Interviewer: Which surface of the target does this nanobody cover?

Designer: Mostly the strands of bacterial small ribosomal subunit protein bS16, along with neighboring loops and part of a helix. Exposed phenylalanines lie there among both acidic and basic side chains.

Interviewer: The target sequence is: MAVKIRMKRMGKKKKPFYRIVVADARAPRDGKFIEEVGFYNPCQEPVELKLDAEAIQGWIKNGAKPTDTVAALLKKENIIG

The starting binder is: QVQLQESGGGLVQAGGSLRLSCAASGSSVKYTTMGWYRQAPGKQRELVAAIFRRGVIVYANSVKGRFTISRDNAANTVYLQMNSLKPEDTAVYYCNVLAVDDDGGADDYWGQGTQVTVSS

The two are predicted to dock like this:
């Protein structure tokens, strides 16, 4: 079973904010997920980014794959290299 | 299947305090994230504070330092202590709880909302 760490959009298309979630790769973007591990609001100044680093690192160690967008955030926060 | 009981809203003068409570109940579920969102008239719902499954706490920038989220795991109850309230905090506050059922999928549940009104 492939597991991803991805964004789940909340809010409106013009003012999105996101939950960062661990989910089965086959699940719909807005469907069920396994665990919430963060929050991202790119529409605030300063940008809100809150991450459970230990949970995320544990999931990645166990084979979860962050999407490109999530991976960029994790690198910015020094959670991955 | 999960029921949420919110309480603690009301009218308060600026600078005052309120404490919101949300008790979650349901069978065959494990509660993970518990938190609070709010929605002011004409605006979209926004995060106020949350406690993630592993205990990490997050706050919206606008409330950090004034609001404190806490959780009683034995009672499956999340609290929001709101201090130094401002008229800008006027909104309907919604409890949000993520529950994992027996098959390991998480669903989120929303309270009916409680009005908080801060007068100047």
């Amino acid at each position: 079973m492939a597991v991803k760490i991805r964004m789940k959009r909340m809010g409106k298309k013009k003012k999105p904010f996101y939950r960062i979630v661990v989910a089965d790769a086959r699940a719909p973007r807005d469907g069920k997920f396994i665990e919430e591990v963060g929050f991202y609001n790119p529409c605030q100044e300063p940008v809100e980014l809150k991450l459970d680093a230990e949970a995320i690192q544990g999931w990645i160690k166990n084979g979860a794959k962050p999407t490109d967008t999530v991976a960029a955030l994790l690198k910015k926060e020094n959670i991955i290299g | 299947q999960v029921q949420l009981q919110e309480s603690g809203g009301g009218l308060v003068q600026a600078g005052g305090s309120l404490r919101l409570s949300c008790a979650a109940s349901g069978s065959s579920v494990k509660y993970t994230t518990m938190g609070w969102y709010r929605q002011a008239p004409g605006k979209q719902r926004e995060l106020v504070a949350a406690i993630f499954r592993r205990g990490v706490i997050v706050y919206a920038n606008s409330v950090k330092g004034r609001f404190t989220i806490s959780r009683d795991n034995a009672a499956n109850t999340v609290y929001l202590q709101m201090n130094s309230l401002k008229p800008e905090d006027t909104a309907v506050y919604y409890c949000n709880v993520l529950a994992v059922d027996d098959d390991g999928g998480a669903d989120d549940y929303w309270g009916q909302g409680t009005q908080v009104t801060v007068s100047s």

How should the results be read?

Designer: The structures and the changes in binding are all computed, not measured. Each trial is compared with the parent, the best design so far. Numbering is sequential along each chain rather than following an antibody scheme.

Interviewer: What does L98R+A106F, in CDR3, do to affinity?

Designer: It greatly reduces predicted affinity. In the parent, both residues rest against target F33, and A106 also forms a backbone-to-backbone hydrogen bond with it. The variant has no reliable modelled pose. Added charge or bulk may disturb this patch, but the two mutations can't be separated.

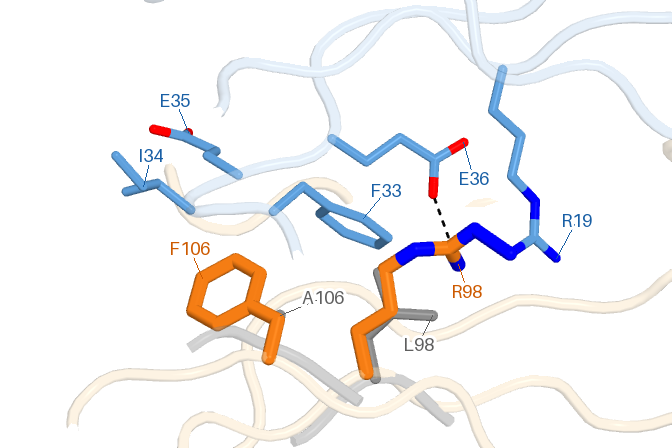
L98R+A106F is shown near target R19, F33 and E36, with old side chains gray, new ones orange and target residues blue. Each close-up shows one of several predicted models, with close polar atoms joined by dashes; the text follows the consensus of the predictions, so the two can differ.

Interviewer: Is binding impaired by F52L+V56H, in CDR2?

Designer: Not at all; predicted binding is enhanced. Binder F52 lies against target E36, V37 and G38, whereas the smaller leucine meets V37 and F39. Position 56 keeps touching target D52. Elsewhere, binder L47 gains contact with target F17, binder A50 reaches target F39, and the backbone of binder Y59 hydrogen-bonds to target K50. The surfaces may settle together more closely. Both mutations carry forward.

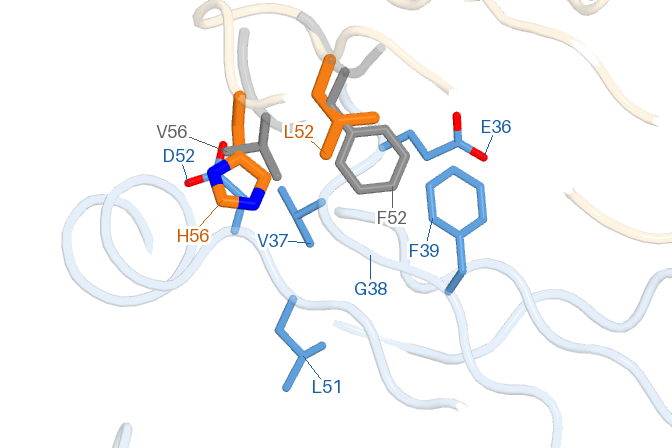
F52L+V56H is shown with target E36, V37, G38, F39 and D52.

Interviewer: Is L98I+D101S expected to enhance or reduce affinity?

Designer: It's expected to do neither, so the parent stays. Isoleucine touches target F33 and E36 just as leucine does. Farther along CDR3, serine gives up the salt bridge to target K32 and only grazes it. That bridge may be dispensable, although new contacts, including a hydrogen bond from binder E46 to target Q44, could compensate.

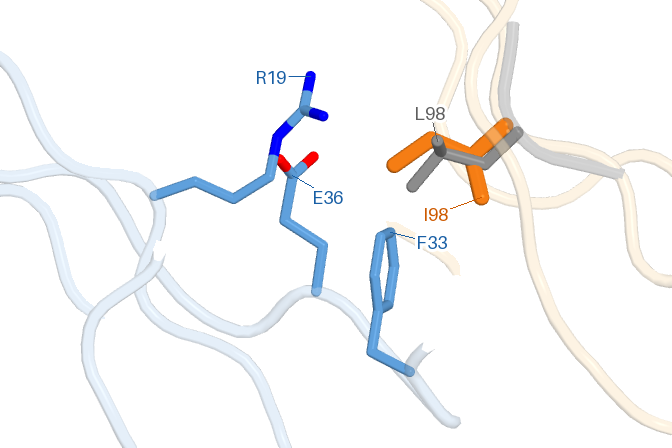
L98I is shown with target R19, F33 and E36.

Interviewer: Is L98H predicted to improve on the parent?

Designer: Yes, it's a predicted improvement, and it carries forward. Histidine loses leucine's contact with target E36, but stays against target F33 and adds a hydrogen bond to its backbone. Binder D108 also comes to touch F33. Meanwhile, binder A106 loses its backbone bond to F33, and binder D101 its salt bridge. A ring that can both pack and hydrogen-bond plausibly suits this spot.

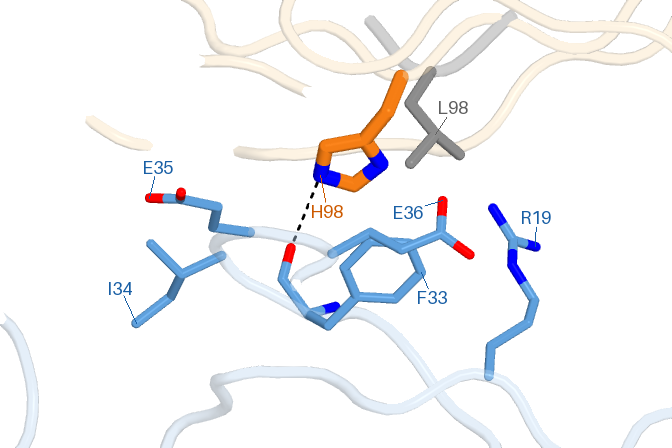
L98H is shown with target R19, F33 and E36.

Interviewer: What does T33I+R53D do to affinity?

Designer: It sharply reduces predicted affinity. In the parent, T33 in CDR1 hydrogen-bonds to target E36, and R53 in CDR2 forms a salt bridge with target E35. The variant can't be placed with confidence. Isoleucine has no hydroxyl to offer, and aspartate would set acid against acid, so either could be responsible.

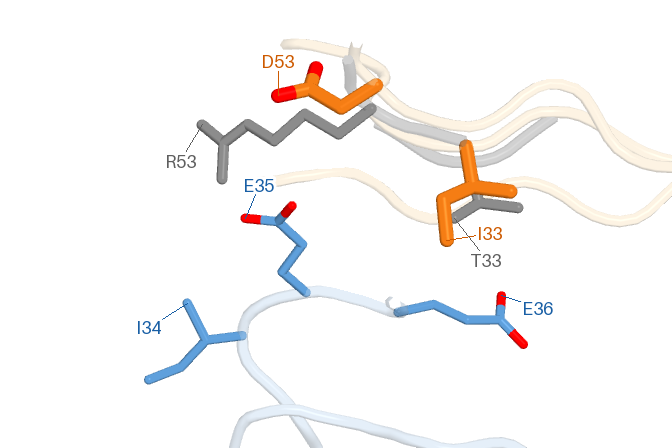
T33I+R53D is laid onto the parent's pose beside target I34, E35 and E36.

Interviewer: Is binding impaired by R54Y+H56Y?

Designer: No, predicted binding is preserved, and the parent stays. In CDR2, Y54 loses arginine's salt bridge to target E35 but still touches target A55. Y56 keeps the hydrogen bond that histidine now makes to the backbone of target L51, stays against target D52, and adds packing with L51. That extra contact might offset the lost charge pair.

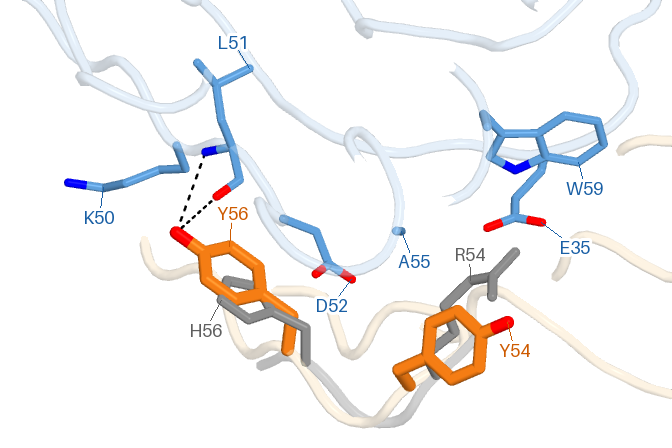
R54Y+H56Y is shown with target E35, L51, D52 and A55.

Interviewer: Is L52I+D107F expected to enhance or reduce affinity?

Designer: It's expected to reduce it greatly. Isoleucine retains leucine's contacts with target V37 and F39. In CDR3, phenylalanine lies against target K32 but can't replace aspartate's salt bridge. Binder Q44 also loses contact with target G11, and binder N61 a hydrogen bond to target E48. The missing bridge is a plausible cause, though isoleucine's different branching could matter too.

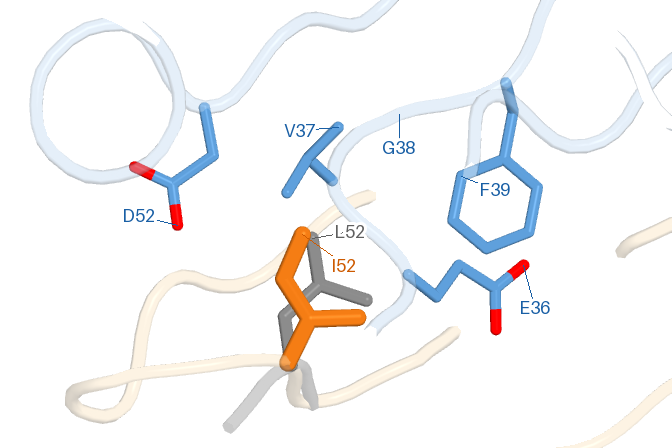
L52I is shown with target V37, G38 and F39.

Interviewer: Is T33A+R53Y predicted to improve on the parent?

Designer: No, it's a predicted step backward. Alanine loses threonine's hydrogen bond and scarcely reaches target E36. Tyrosine still leans on target E35, without arginine's salt bridge. These neighboring glutamates seem to need more than simple contact.

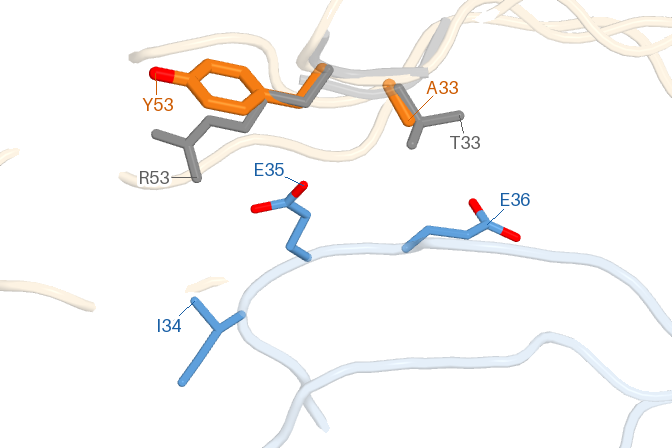
T33A+R53Y is shown with target I34, E35 and E36.

Interviewer: What does T33I+N96S do to affinity?

Designer: It reduces predicted affinity by a wide margin. Binder T33 hydrogen-bonds to target E36 in the parent, and N96 in CDR3 to target R19. No dependable pose emerges for the variant. Isoleucine can't make the first bond, and serine may be too short for the second. T33I now features in two large losses, though neither isolates it.

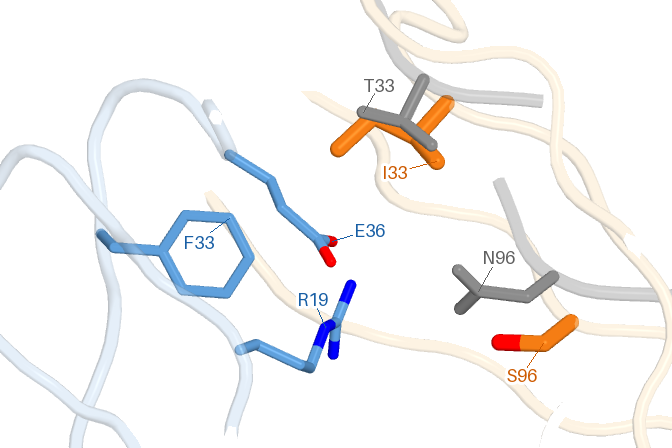
T33I+N96S is shown with target R19, F33 and E36.

Interviewer: Is binding impaired by Y59I+D108N?

Designer: Yes, predicted binding is impaired. In CDR2, position 59 loses its backbone hydrogen bond to target K50. In CDR3, asparagine stays against target F33, but the salt bridge to target R19 becomes a hydrogen bond. The binder also loses some packing with target F17 and F39. Weaker charge attraction and a looser fit could both contribute, despite a new bridge from binder R54 to target E54.

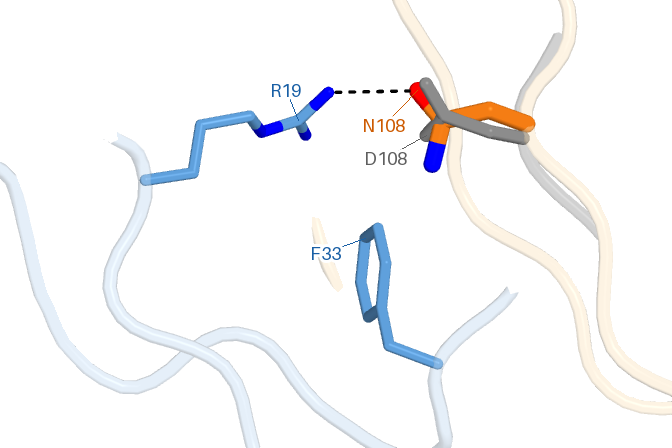
D108N is shown with target R19 and F33.

Interviewer: Is Y59T+D108F expected to enhance or reduce affinity?

Designer: It's expected to reduce it severely. The parent's links to target K50 and R19 are again at stake, and the variant's placement is uncertain. Unlike asparagine, phenylalanine can't even hydrogen-bond to R19, which might explain the larger loss, but position 59 differs as well.

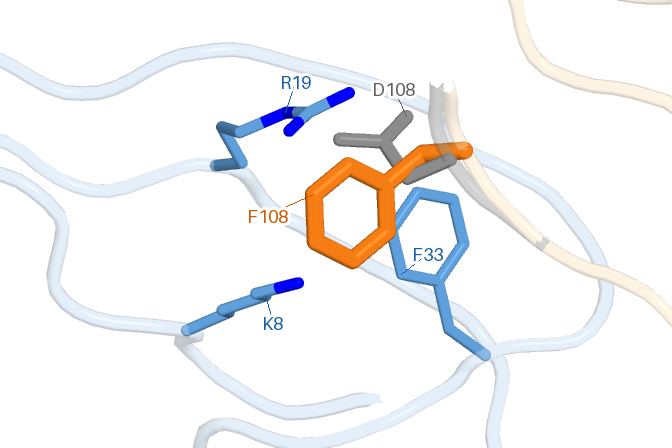
D108F is laid onto the parent's pose beside target K8, R19 and F33.

Interviewer: Is H56V+A106S predicted to improve on the parent?

Designer: Yes, it's a predicted improvement, and both mutations carry forward. Binder A106 only brushes target K32 and F33, whereas serine hydrogen-bonds to the F33 backbone. Position 56 returns to valine, giving up its bond to target L51 and resting against target K50 and D52. Binder R54 gains a salt bridge to target D52, while some packing with target F17 and F39 disappears. The new polar contacts may outweigh the losses, but neither mutation can take sole credit.

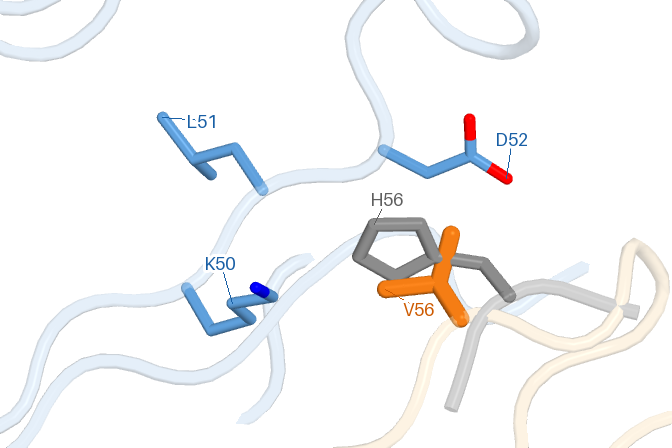
H56V is shown with target K50, L51 and D52.

Interviewer: What does R53D+V56L do to affinity?

Designer: It reduces predicted affinity. Leucine keeps valine's contacts with target K50 and D52. Aspartate, however, replaces the salt bridge to target E35 with two negative charges close together, so repulsion is the likelier explanation.

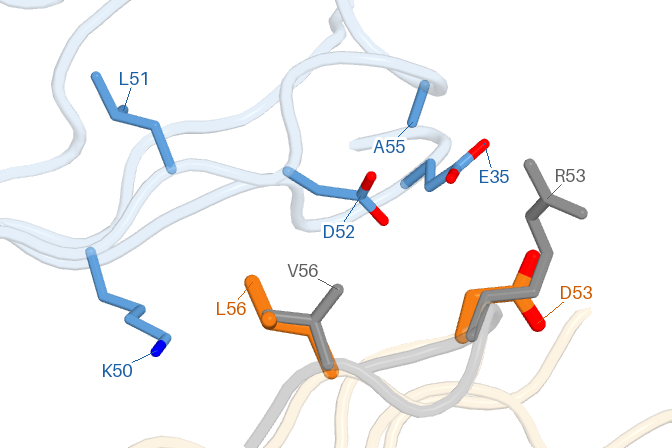
R53D+V56L is shown with target E35, K50 and D52.

Interviewer: Is binding impaired by D107S+D108K?

Designer: Yes, predicted binding is heavily impaired. The parent's two aspartates pair with target K32 and R19, respectively. The variant lacks a trustworthy pose, but removing both acids and introducing lysine near R19 probably spoils the charge match.

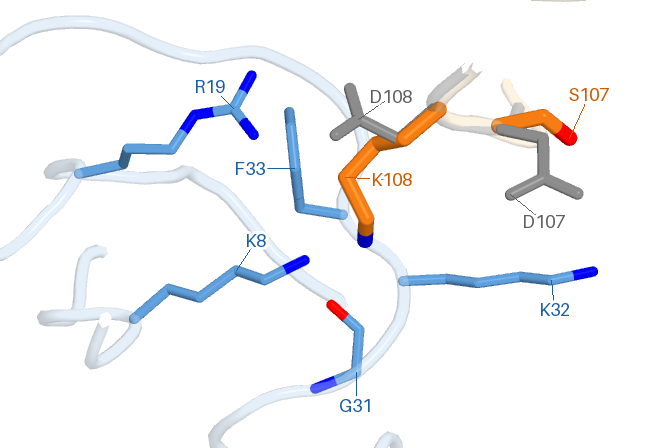
D107S+D108K is laid onto the parent's pose beside target R19, K32 and F33.

Interviewer: Is L52K+D107Y expected to enhance or reduce affinity?

Designer: It's expected to reduce it greatly. In this parent, L52 sits against target E36 and V37, while D107 pairs with target K32. The new contacts are too uncertain to describe. Tyrosine removes the charge needed for that pairing, and lysine may fit poorly against nonpolar V37.

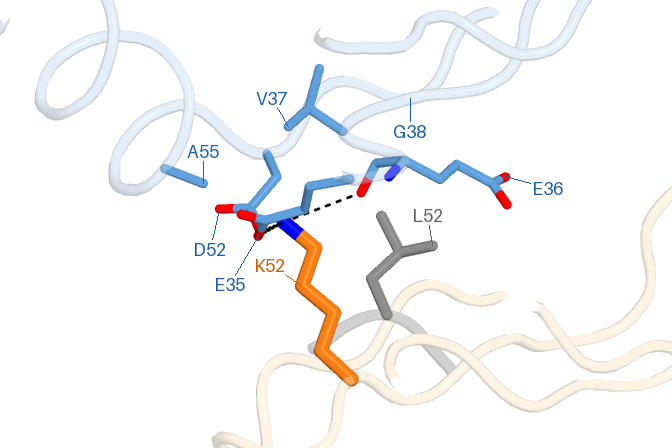
L52K is shown with target E36, V37 and D52.

Interviewer: Is L52R+R53A predicted to improve on the parent?

Designer: No, it's predicted to be a large step backward. Arginine replaces the leucine beside target V37, and alanine can't keep the bridge to target E35. No convincing pose results. Despite the nearby target acids, a positive charge at binder position 52 apparently can't stand in for one at 53.

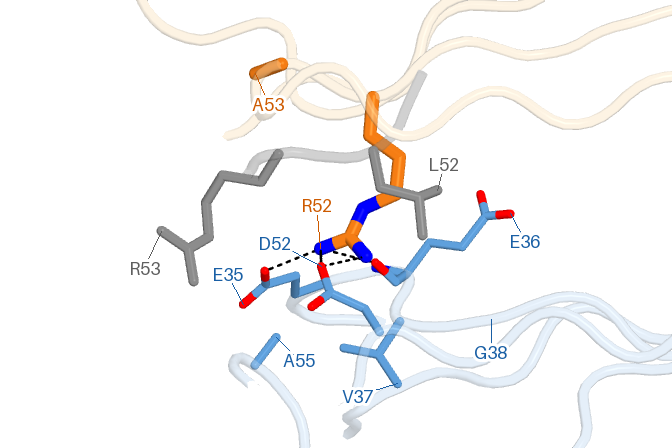
L52R+R53A is shown with target E35, E36 and V37.

Interviewer: Which design comes out best overall?

Designer: The one carrying F52L+L98H+A106S, with position 56 back at its original valine. It has a confidently modelled interface and is predicted to bind far better than the start.

Its sequence is: QVQLQESGGGLVQAGGSLRLSCAASGSSVKYTTMGWYRQAPGKQRELVAAILRRGVIVYANSVKGRFTISRDNAANTVYLQMNSLKPEDTAVYYCNVHAVDDDGGSDDYWGQGTQVTVSS

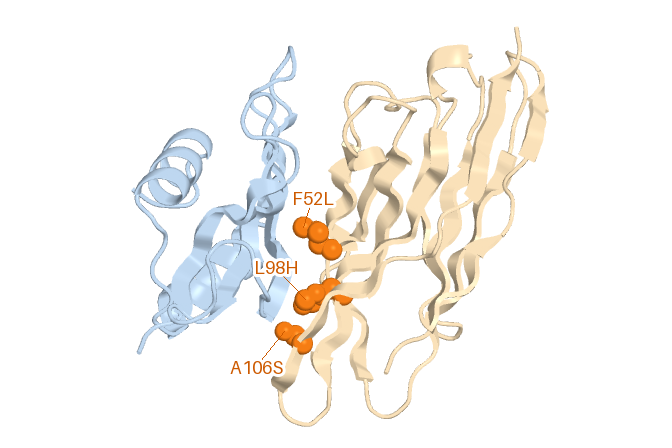
The whole final complex shows the target in pale blue, the binder in pale orange and the side chains of F52L+L98H+A106S as orange spheres.

Interviewer: What does this target want from a binder?

Designer: The predictions favor charges matched patch by patch. Acidic binder D107 and D108 meet target K32 and R19, while basic binder R53 meets target E35. Small polar side chains, binder T33 and N96, supply hydrogen bonds to target E36 and R19. At target F33, the favored arrangement combines packing with bonds to its backbone, through binder H98 and S106.

Nonpolar contact completes the interface. Binder L52 covers target V37, and the unchanged framework residues Y37, L47 and W110 cover target M10, F17 and F39. Binder positions 54, 56 and 101 appear more tolerant.

Only L98H is tested alone, so the cautions are inferences from pairs. In the binder, the predictions favor avoiding a positive charge at 52, an acid at 53, and arginine at 98 together with a bulky 106. They also favor keeping tyrosine at 59, the hydroxyl at 33, and the negative charges at 107 and 108.